How a nanobody might grip a DUF2750 domain: substitutions followed one mutant at a time

The target is a DUF2750 domain-containing protein from Exiguobacterium, and the binder is a nanobody; both are numbered sequentially along the chains shown.

Target sequence: MFINKEQSAEQAELFLETVLETGAVYGLSKFEQSGWTNCPSNQEESDVLLFFSSKSAAKALQTKEWADYHLIRLDLDLFMDGWLPNMIDDGLYCGLDWGPELVGLELDPENVLADLEGSHDSGAS

Starting nanobody sequence: QVQLQESGGGLVQPGGSLRLSCAASGTIPIDSLLGWYRQAPGKERELVASILEGAGTAYAESVEGRFTISRDNVKNTLYLQMNSLKPEDTAMYYCRDGKSGSWGQGTQVTVSS

Co-folded model of the target and the binder:
């Protein structure tokens, strides 16, 4: 197997800490919603959507087949309330802060959402 | 199905401002992810900005800090405030209701000296 579970778990934890602190999630998109950077899942016939905790992490993947993709900044609340629920409905997985070798944990968006909600105060207003 | 109509495009000099509006023919659900997209000649359509009521916004890096998306739920209208316009912003601009999948017909923005 080409997945280092300890390094991948540390990447996911750092992602969560970073986005809770900054309030922003980054990604790469070519056009329309269908153009978000993704990889085939190793677990089933589904896809892993890629998200990043920083602009530099996202830009590291702007090479080769993704060189013409555009950097998108999402508010953390939009990621939690818009993206993750739709991914749950569509059976998609999250790849958080994967490097250019595209190796990391394929995370359930339901679990990612639960982890963020446990630390994030979304009830203000 | 909701029908969408963009307006507010036009010809403007670099550094200028425009405000685009997208009026919906019916009530847009509050949980709809609404967005502005653009397509320049010879290019594919790209996301510019999106908004979900109560949750926040997304922006392409190329427009961050210059464009502001907003929604008026009473008027059932989506807006894109475009400041510090550049020639690279020249494109046909479309609004989209992500829940219904509906697109508007587009409004042209041309930034030229």
């Amino acid at each position: 197997m080409f997945i280092n579970k300890e390094q991948s778990a540390e990447q996911a934890e750092l992602f969560l800490e970073t986005v809770l602190e900054t309030g922003a999630v980054y990604g790469l998109s070519k056009f329309e919603q269908s153009g978000w950077t993704n990889c085939p899942s190793n677990q089933e016939e589904s896809d892993v959507l890629l998200f990043f905790s920083s602009k530099s992490a996202a830009k590291a993947l702007q090479t080769k087949e993704w060189a013409d993709y555009h950097l998108i900044r999402l508010d953390l609340d939009l990621f939690m309330d818009g993206w993750l629920p739709n991914m749950i409905d569509d059976g998609l997985y999250c790849g958080l802060d994967w490097g250019p070798e595209l190796v990391g944990l394929e995370l359930d968006p339901e679990n990612v959402l639960a982890d963020l909600e446990g630390s994030h105060d979304s009830g203000a207003s | 199905q909701v029908q969408l109509q963009e307006s507010g495009g036009g010809l403007v000099q670099p550094g200028g401002s425009l405000r685009l509006s997208c009026a919906a023919s019916g009530t847009i659900p509050i949980d709809s992810l609404l967005g502005w997209y653009r397509q320049a000649p010879g290019k594919e359509r790209e996301l510019v900005a999106s908004i979900l009521e109560g949750a926040g916004t997304a922006y392409a890096e190329s427009v961050e800090g210059r464009f502001t998306i907003s929604r008026d739920n009473v008027k059932n209208t989506l807006y894109l405030q475009m400041n510090s316009l550049k020639p690279e912003d020249t494109a046909m601009y479309y609004c989209r209701d992500g829940k219904s999948g509906s697109w508007g017909q587009g409004t042209q923005v041309t930034v030229s000296s």

The structures and the changes in binding described here were all computed; none was measured in a laboratory.

The first mutant carried L52I/A55M, both in CDR2, the second binding loop. In the starting design, the binder's Leu52 packed on the target's Leu78 and Asp81, while Ala55 paired backbone to backbone with Leu78 and packed on Asp81. With L52I/A55M in place, the binder appeared in the predictions to underperform the starting design by a wide margin, so neither substitution was kept. The model gave no placement firm enough to read new contacts from. Methionine is much bulkier than alanine and may have crowded this spot, but the two changes cannot be separated.

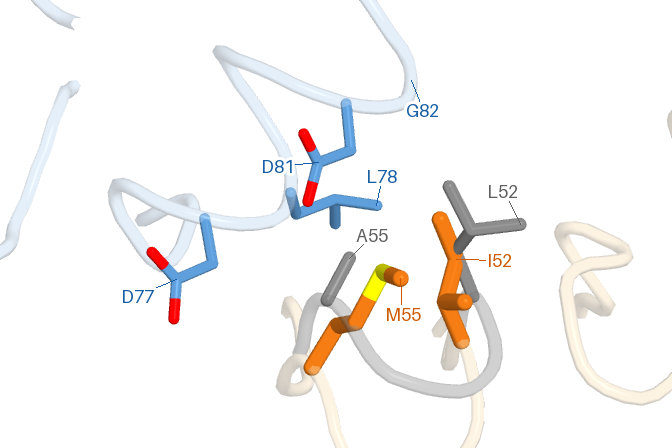
Binder substitutions L52I and A55M near the target's Asp77, Leu78, Asp81 and Gly82, with old side chains in gray, new ones in orange and target residues in blue. Each close-up shows one of several predicted models, with close polar atoms joined by dashes; the description keeps to bonds found in a majority of the models.

The next mutant was Y59T, also in CDR2. Tyr59 paired with the target's Arg73 through backbone atoms alone. Mutant Y59T; the predicted target binding was enhanced, and Thr59 was carried forward. The backbone pairing with Arg73 survived, while the neighboring Ala58 lost its packing on the target's Leu74. These contacts do not explain the gain; perhaps the smaller side chain is simply easier to accommodate.

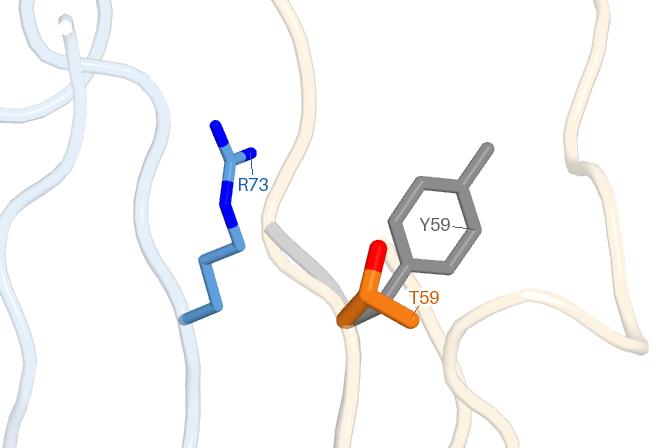
Binder substitution Y59T beside the target's Arg73.

The third mutant was L33M/G56K. Leu33, in CDR1, had no steady contact with the target, and Gly56, in CDR2, only brushed Asp75 and Leu78. L33M/G56K, compared with the best design so far, was predicted to enhance affinity for the target, and both substitutions were carried forward. Met33 now packed on Leu78. Lys56 packed on Asp77, Leu78 and Asp81 and formed a salt bridge with Asp81, though Ala55 lost its backbone pairing with Leu78. A positive charge suits this acidic patch, but the pair shares the credit.

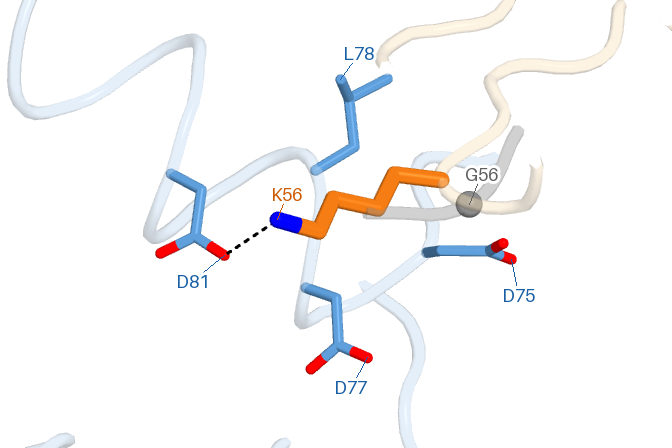
Binder substitution G56K near the target's Asp75, Asp77, Leu78 and Asp81.

Next came L52R/T59R. Leu52 was packing on the target's Leu78, and Thr59 held the backbone pairing with Arg73. L52R/T59R was predicted to be strongly unfavorable for binding, and the best design so far stayed as it was. Arg52 still packed on Leu78, and its side chain hydrogen-bonded to the backbone of Asp81. Arg59 kept the backbone pairing and gained a salt bridge with Asp75, but its charge sat close to the like charge of Arg73, a probable source of repulsion. Elsewhere, the binder's Glu61 and Glu64 lost salt bridges with Lys59 and Lys55, and Trp103 no longer packed on Phe31.

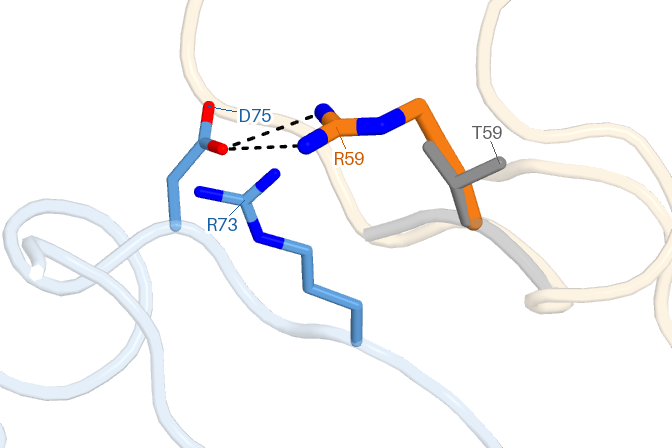
Binder substitution T59R near the target's Arg73 and Asp75.

The following mutant combined A55I/T57G. Ala55 made only slight contact with the target's Asp75, whereas Thr57 hydrogen-bonded to Asp75 through both its backbone and its side chain. With A55I/T57G in place, the binder was predicted to fall far short of the best design so far, and it was set aside. The modelled complex was too uncertain to show new contacts. Glycine has no side chain with which to replace threonine's hydrogen bond, which may have contributed.

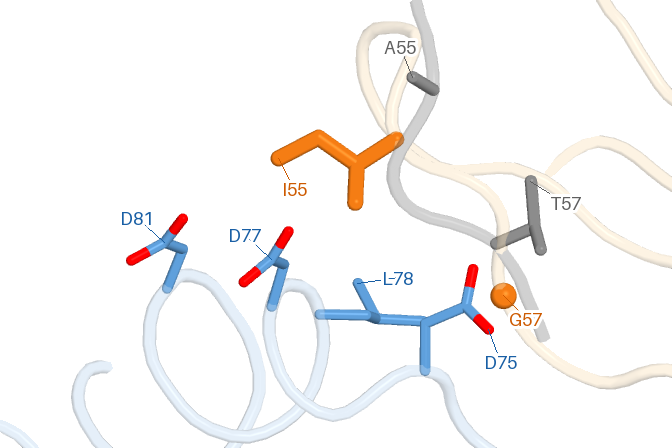
Binder substitutions A55I and T57G near the target's Asp75, Asp77, Leu78 and Asp81.

S50D/K56S came next. Ser50, in CDR2, lightly touched the target's Leu78; Lys56 packed on Asp77, Leu78 and Asp81 and held its salt bridge with Asp81. Mutant S50D/K56S; the predicted target binding was greatly diminished, and neither change was kept. Asp50 found no steady partner. Ser56 still packed on Asp77 and Leu78 but had no charge to offer Asp81, a likely part of the loss. Trp103 also came away from Phe31.

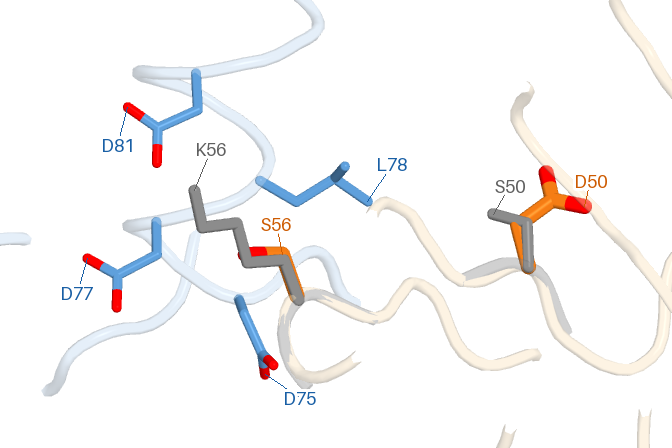
Binder substitutions S50D and K56S near the target's Asp75, Asp77, Leu78 and Asp81.

Another mutant paired A58S/R96Y. Ala58 packed on the target's Leu74, and Arg96, in CDR3, formed a salt bridge with Glu32. A58S/R96Y, compared with the best design so far, was predicted to reduce affinity for the target severely, so it was not adopted. Ser58 still packed on Leu74, but Tyr96 made no steady contact. Losing the charge pairing with Glu32 is a plausible cause, though serine's added polarity beside Leu74 cannot be ruled out.

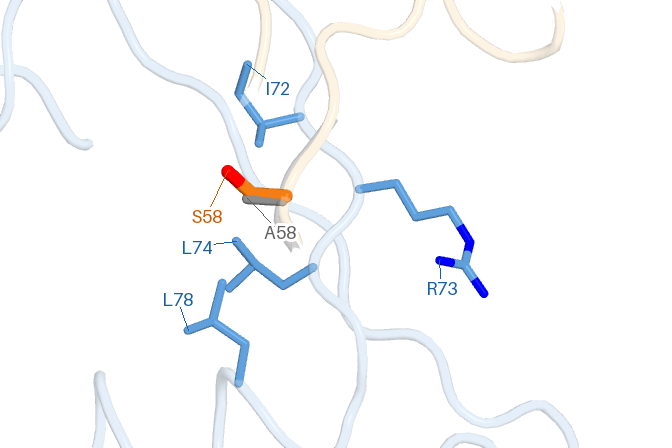
Binder substitution A58S near the target's Ile72, Arg73, Leu74 and Leu78.

K56Y was then tried alone, replacing the lysine that packed on the target's Asp77, Leu78 and Asp81 and bridged to Asp81. K56Y was predicted to be strongly unfavorable for binding, and Lys56 stayed. No reliable placement emerged for the mutant. Tyrosine offers an aromatic ring but no positive charge, which probably matters beside these acids.

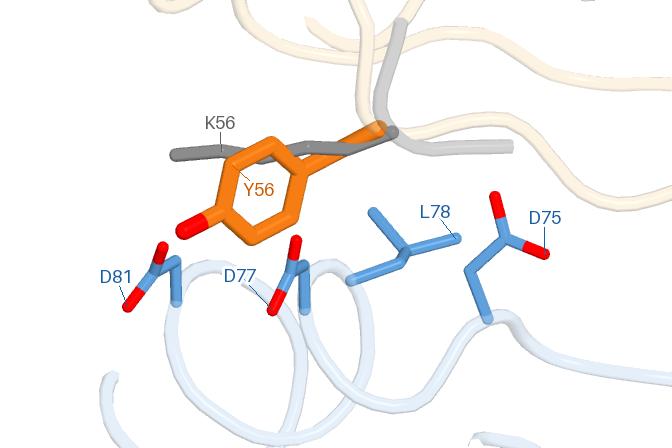
Binder substitution K56Y, laid onto the earlier design's pose, near the target's Asp75, Asp77, Leu78 and Asp81.

The next mutant was S50T/A58M. Ser50 grazed the target's Leu78, and Ala58 packed on Leu74. With S50T/A58M in place, the binder appeared in the predictions to underperform the best design so far by a large margin, and it was dropped. Again the model did not settle on a trustworthy arrangement. Methionine is far larger than alanine and may not fit against Leu74, but this mutant alone cannot assign the blame.

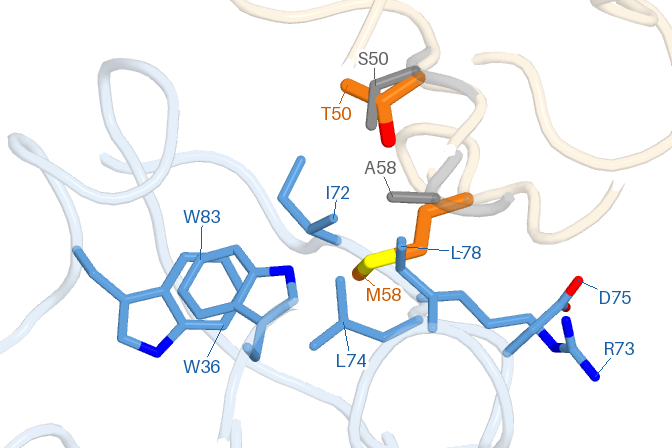
Binder substitutions S50T and A58M, laid onto the earlier design's pose, near the target's Trp36, Ile72, Arg73, Leu74, Asp75, Leu78 and Trp83.

R96P followed as a single substitution, replacing the arginine bridged to the target's Glu32. Mutant R96P; the predicted target binding was diminished, and Arg96 was retained. Pro96 had no steady contact, and the binder's Tyr37 stopped packing on Phe31. Proline carries no charge to pair with Glu32, the simplest explanation.

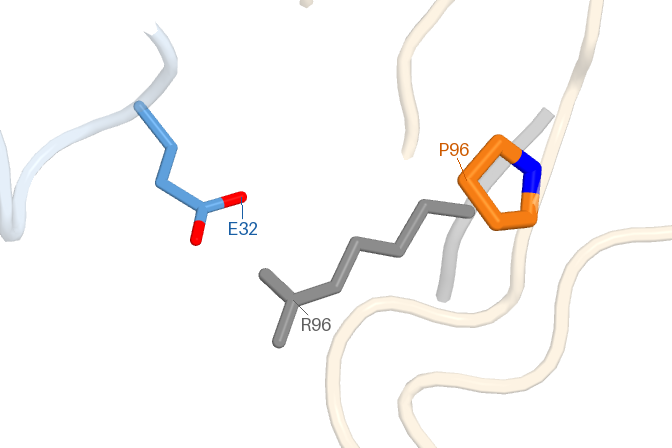
Binder substitution R96P near the target's Glu32.

S50T/T59I was next. Ser50 lightly touched the target's Leu78, and Thr59 paired with Arg73 through its backbone. S50T/T59I, compared with the best design so far, was predicted to preserve affinity for the target; the two were about level, and the substitutions were not carried forward. Thr50 touched Leu78 just as lightly, and Ile59 kept the backbone pairing. With the contacts unchanged, a similar result is unsurprising.

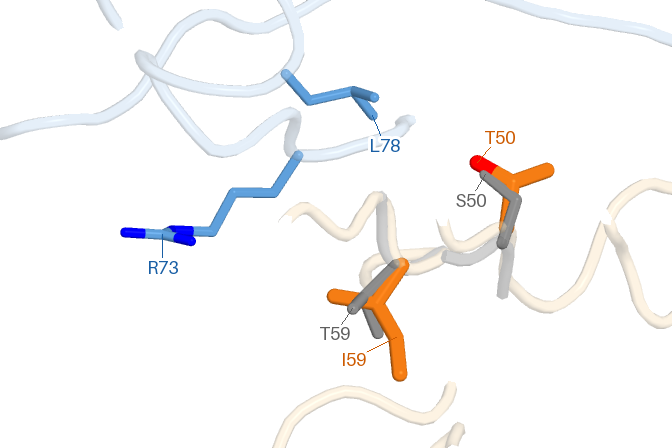
Binder substitutions S50T and T59I near the target's Arg73 and Leu78.

The next mutant joined M33I/T59I. Met33 packed on the target's Leu78, and Thr59 made its usual backbone pairing with Arg73. M33I/T59I was predicted to be favorable for binding, and both substitutions were carried forward. Ile33 packed on Gly82 as well as Leu78, and Ile59 preserved the pairing. There were losses too: Tyr37 left Phe31, and Thr57 kept its backbone pairing with Asp75 but lost its other hydrogen bonds there. The wider nonpolar contact of Ile33 may have helped, though the substitutions were not tested apart.

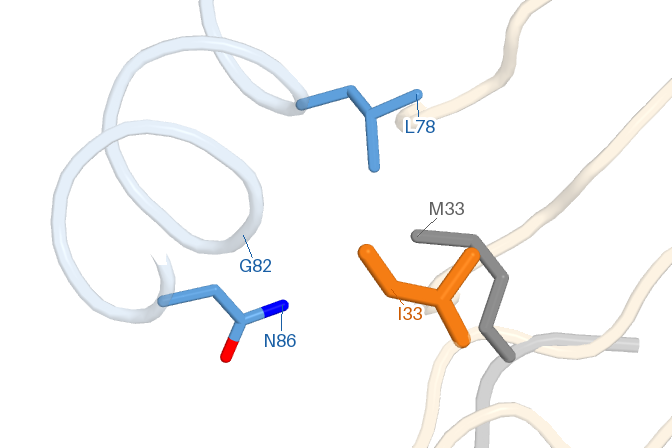
Binder substitution M33I near the target's Leu78, Gly82 and Asn86.

A55R/K56W then altered two neighbors in CDR2. Ala55 barely reached the target's Asp75, while Lys56 packed on Asp77, Leu78 and Asp81 and bridged to Asp81. With A55R/K56W in place, the binder was predicted to perform far worse than the best design so far, so both original residues stayed. Arg55 gained no more than its predecessor's slight contact. Trp56 packed on Asp77 and Leu78 but lost Asp81; aromatic bulk probably could not stand in for lysine's charge. An extra hydrogen bond from Thr57's backbone to Asp75 did not rescue the mutant.

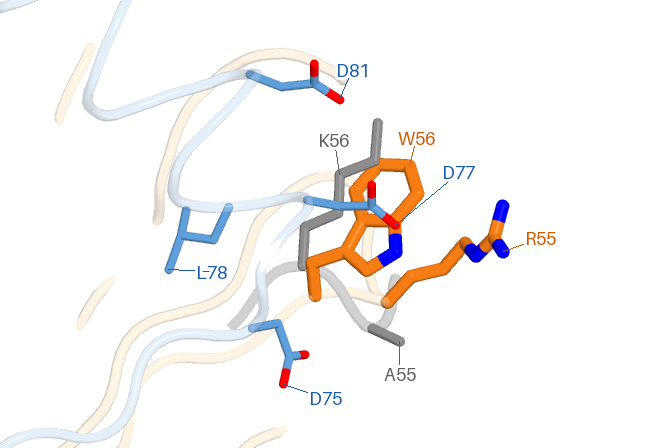
Binder substitutions A55R and K56W near the target's Asp75, Asp77, Leu78 and Asp81.

Next was I33R/I59L. Ile33 packed on the target's Leu78 and Gly82, and Ile59 paired by backbone with Arg73. Mutant I33R/I59L; the predicted target binding was diminished, and neither change was adopted. Arg33 bridged to Glu32, hydrogen-bonded to Gln33 and packed on Trp83; Leu59 kept its pairing. Tyr37, Leu47 and Ser50 also gained contacts with Phe31 or Glu32, but Ala58 lost Leu74 and Glu61 lost its bridge to Lys59. The new polar contacts apparently did not repay the nonpolar ones given up.

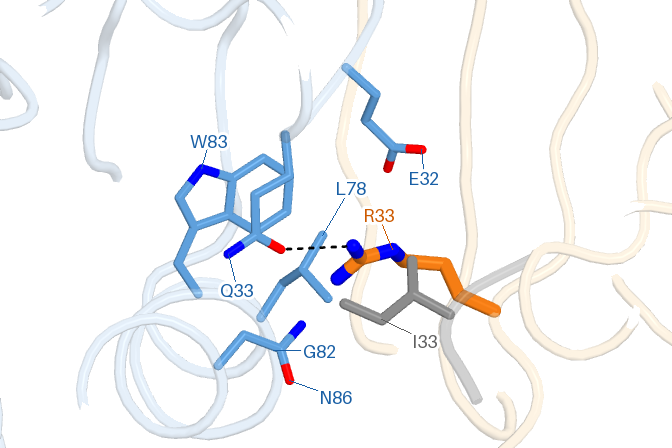
Binder substitution I33R near the target's Glu32, Gln33, Leu78, Gly82, Trp83 and Asn86.

I33V/S50Y returned to two positions already explored. Ile33 packed on the target's Leu78 and Gly82, and Ser50 lightly touched Leu78. I33V/S50Y, compared with the best design so far, was predicted to reduce affinity for the target greatly, and it was rejected. Val33 had no steady contact, while Tyr50 packed on Glu32 and Leu78 and hydrogen-bonded to Trp83. Thr57 regained hydrogen bonds to Asp75, but Leu52 lost Asp81, Ala58 lost Leu74 and Glu61 lost its bridge to Lys59. The much larger Tyr50 may have displaced its neighbors.

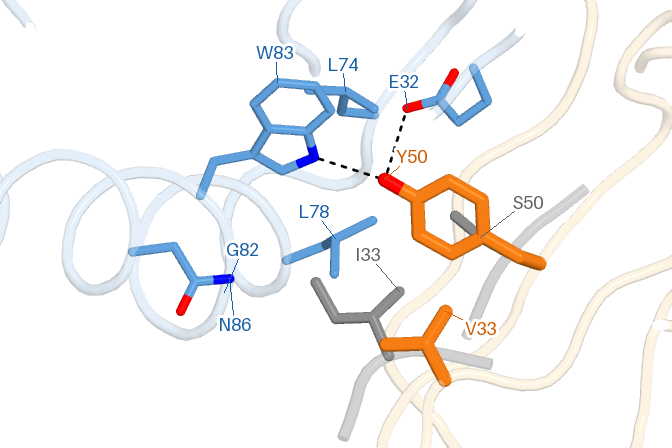
Binder substitutions I33V and S50Y near the target's Glu32, Leu74, Leu78, Gly82, Trp83 and Asn86.

The next mutant was I33P/K56T, replacing the isoleucine on the target's Leu78 and Gly82 and the lysine bridged to Asp81. I33P/K56T was predicted to be strongly unfavorable for binding, so Ile33 and Lys56 remained. No dependable contacts could be read from the model. Threonine cannot supply lysine's positive charge, a likely contributor alongside whatever proline did.

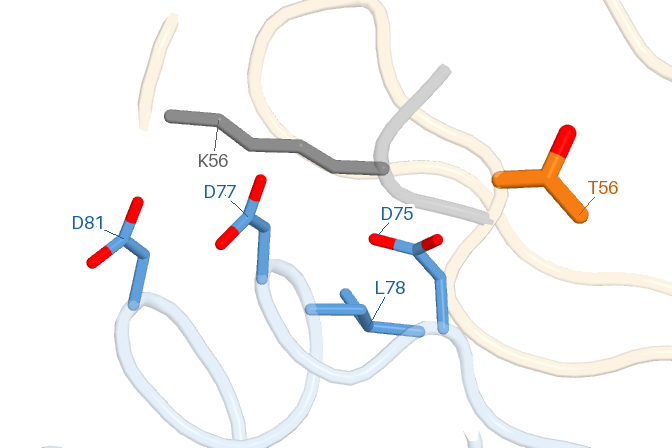
Binder substitution K56T, laid onto the earlier design's pose, near the target's Asp75, Asp77, Leu78 and Asp81.

A55G/A58T changed two small CDR2 residues: Ala55, lightly touching the target's Asp75, and Ala58, packed on Leu74. With A55G/A58T in place, the binder appeared in the predictions to underperform the best design so far by a wide margin, and both alanines stayed. The model offered no secure placement. Threonine is larger and more polar than alanine, which may suit Leu74 poorly, but the effect of glycine was not isolated.

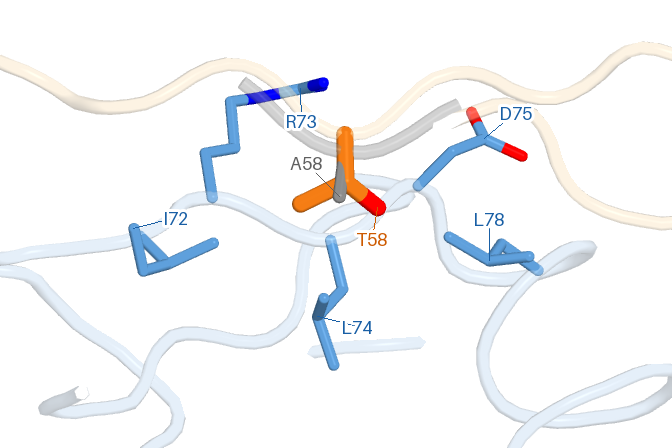
Binder substitution A58T, laid onto the earlier design's pose, near the target's Ile72, Arg73, Leu74, Asp75 and Leu78.

That left the M33I/T59I mutant as the best overall. Relative to the start it carries L33I/G56K/Y59I, and it was predicted to bind far better.

Best design sequence: QVQLQESGGGLVQPGGSLRLSCAASGTIPIDSILGWYRQAPGKERELVASILEGAKTAIAESVEGRFTISRDNVKNTLYLQMNSLKPEDTAMYYCRDGKSGSWGQGTQVTVSS

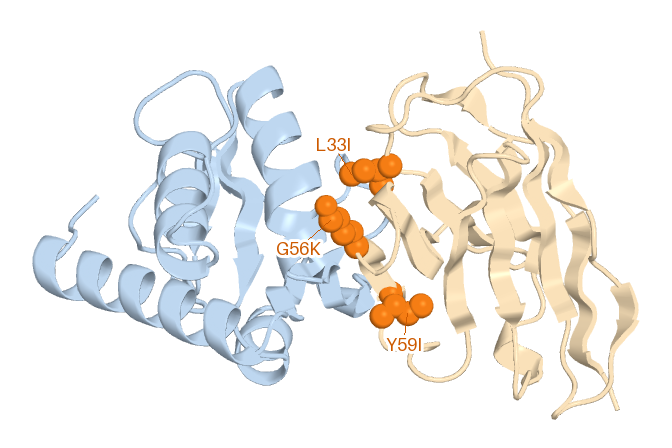
The whole complex of the final design, with the target in pale blue, the binder in pale orange and the side chains at 33, 56 and 59 that differ from the start shown as orange spheres.

What does this target want from a binder? Around its Leu78 and Gly82, the predictions favor a nonpolar side chain at binder position 33, with isoleucine the best found; arginine, valine and proline all appeared in weaker mutants, each with a partner. Beside Asp77 and Asp81, they favor lysine at 56. Tyrosine failed there alone, and serine, tryptophan and threonine failed in pairs, so packing without a positive charge seems insufficient.

Along the target's strand, backbone pairing matters: position 57 meets Asp75 and position 59 meets Arg73. At 59, threonine improved on tyrosine by itself, and isoleucine was acceptable; arginine is best avoided near Arg73, though it was tested only with L52R. The predictions favor keeping Thr57, although its side-chain hydrogen bond seems dispensable.

Small residues look safest at 55 and 58: every replacement there sat in a much weaker mutant, always with a partner. Leu52 also merits keeping, with the same doubt. Position 50 tolerated threonine in one pair, but aspartate and tyrosine accompanied large losses. Arg96 is worth retaining, since proline alone weakened predicted binding, even though its bridge to Glu32 is not among the final design's steady contacts.

Finally, the framework supplies untested but consistent anchors. Glu44, Glu61 and Glu64 pair with the target's Lys30, Lys59 and Lys55, Glu46 hydrogen-bonds to His70, Leu47 packs on Ile72, and Tyr37 packs on Glu32. The predictions favor leaving these acidic and nonpolar contacts in place while refining the loops.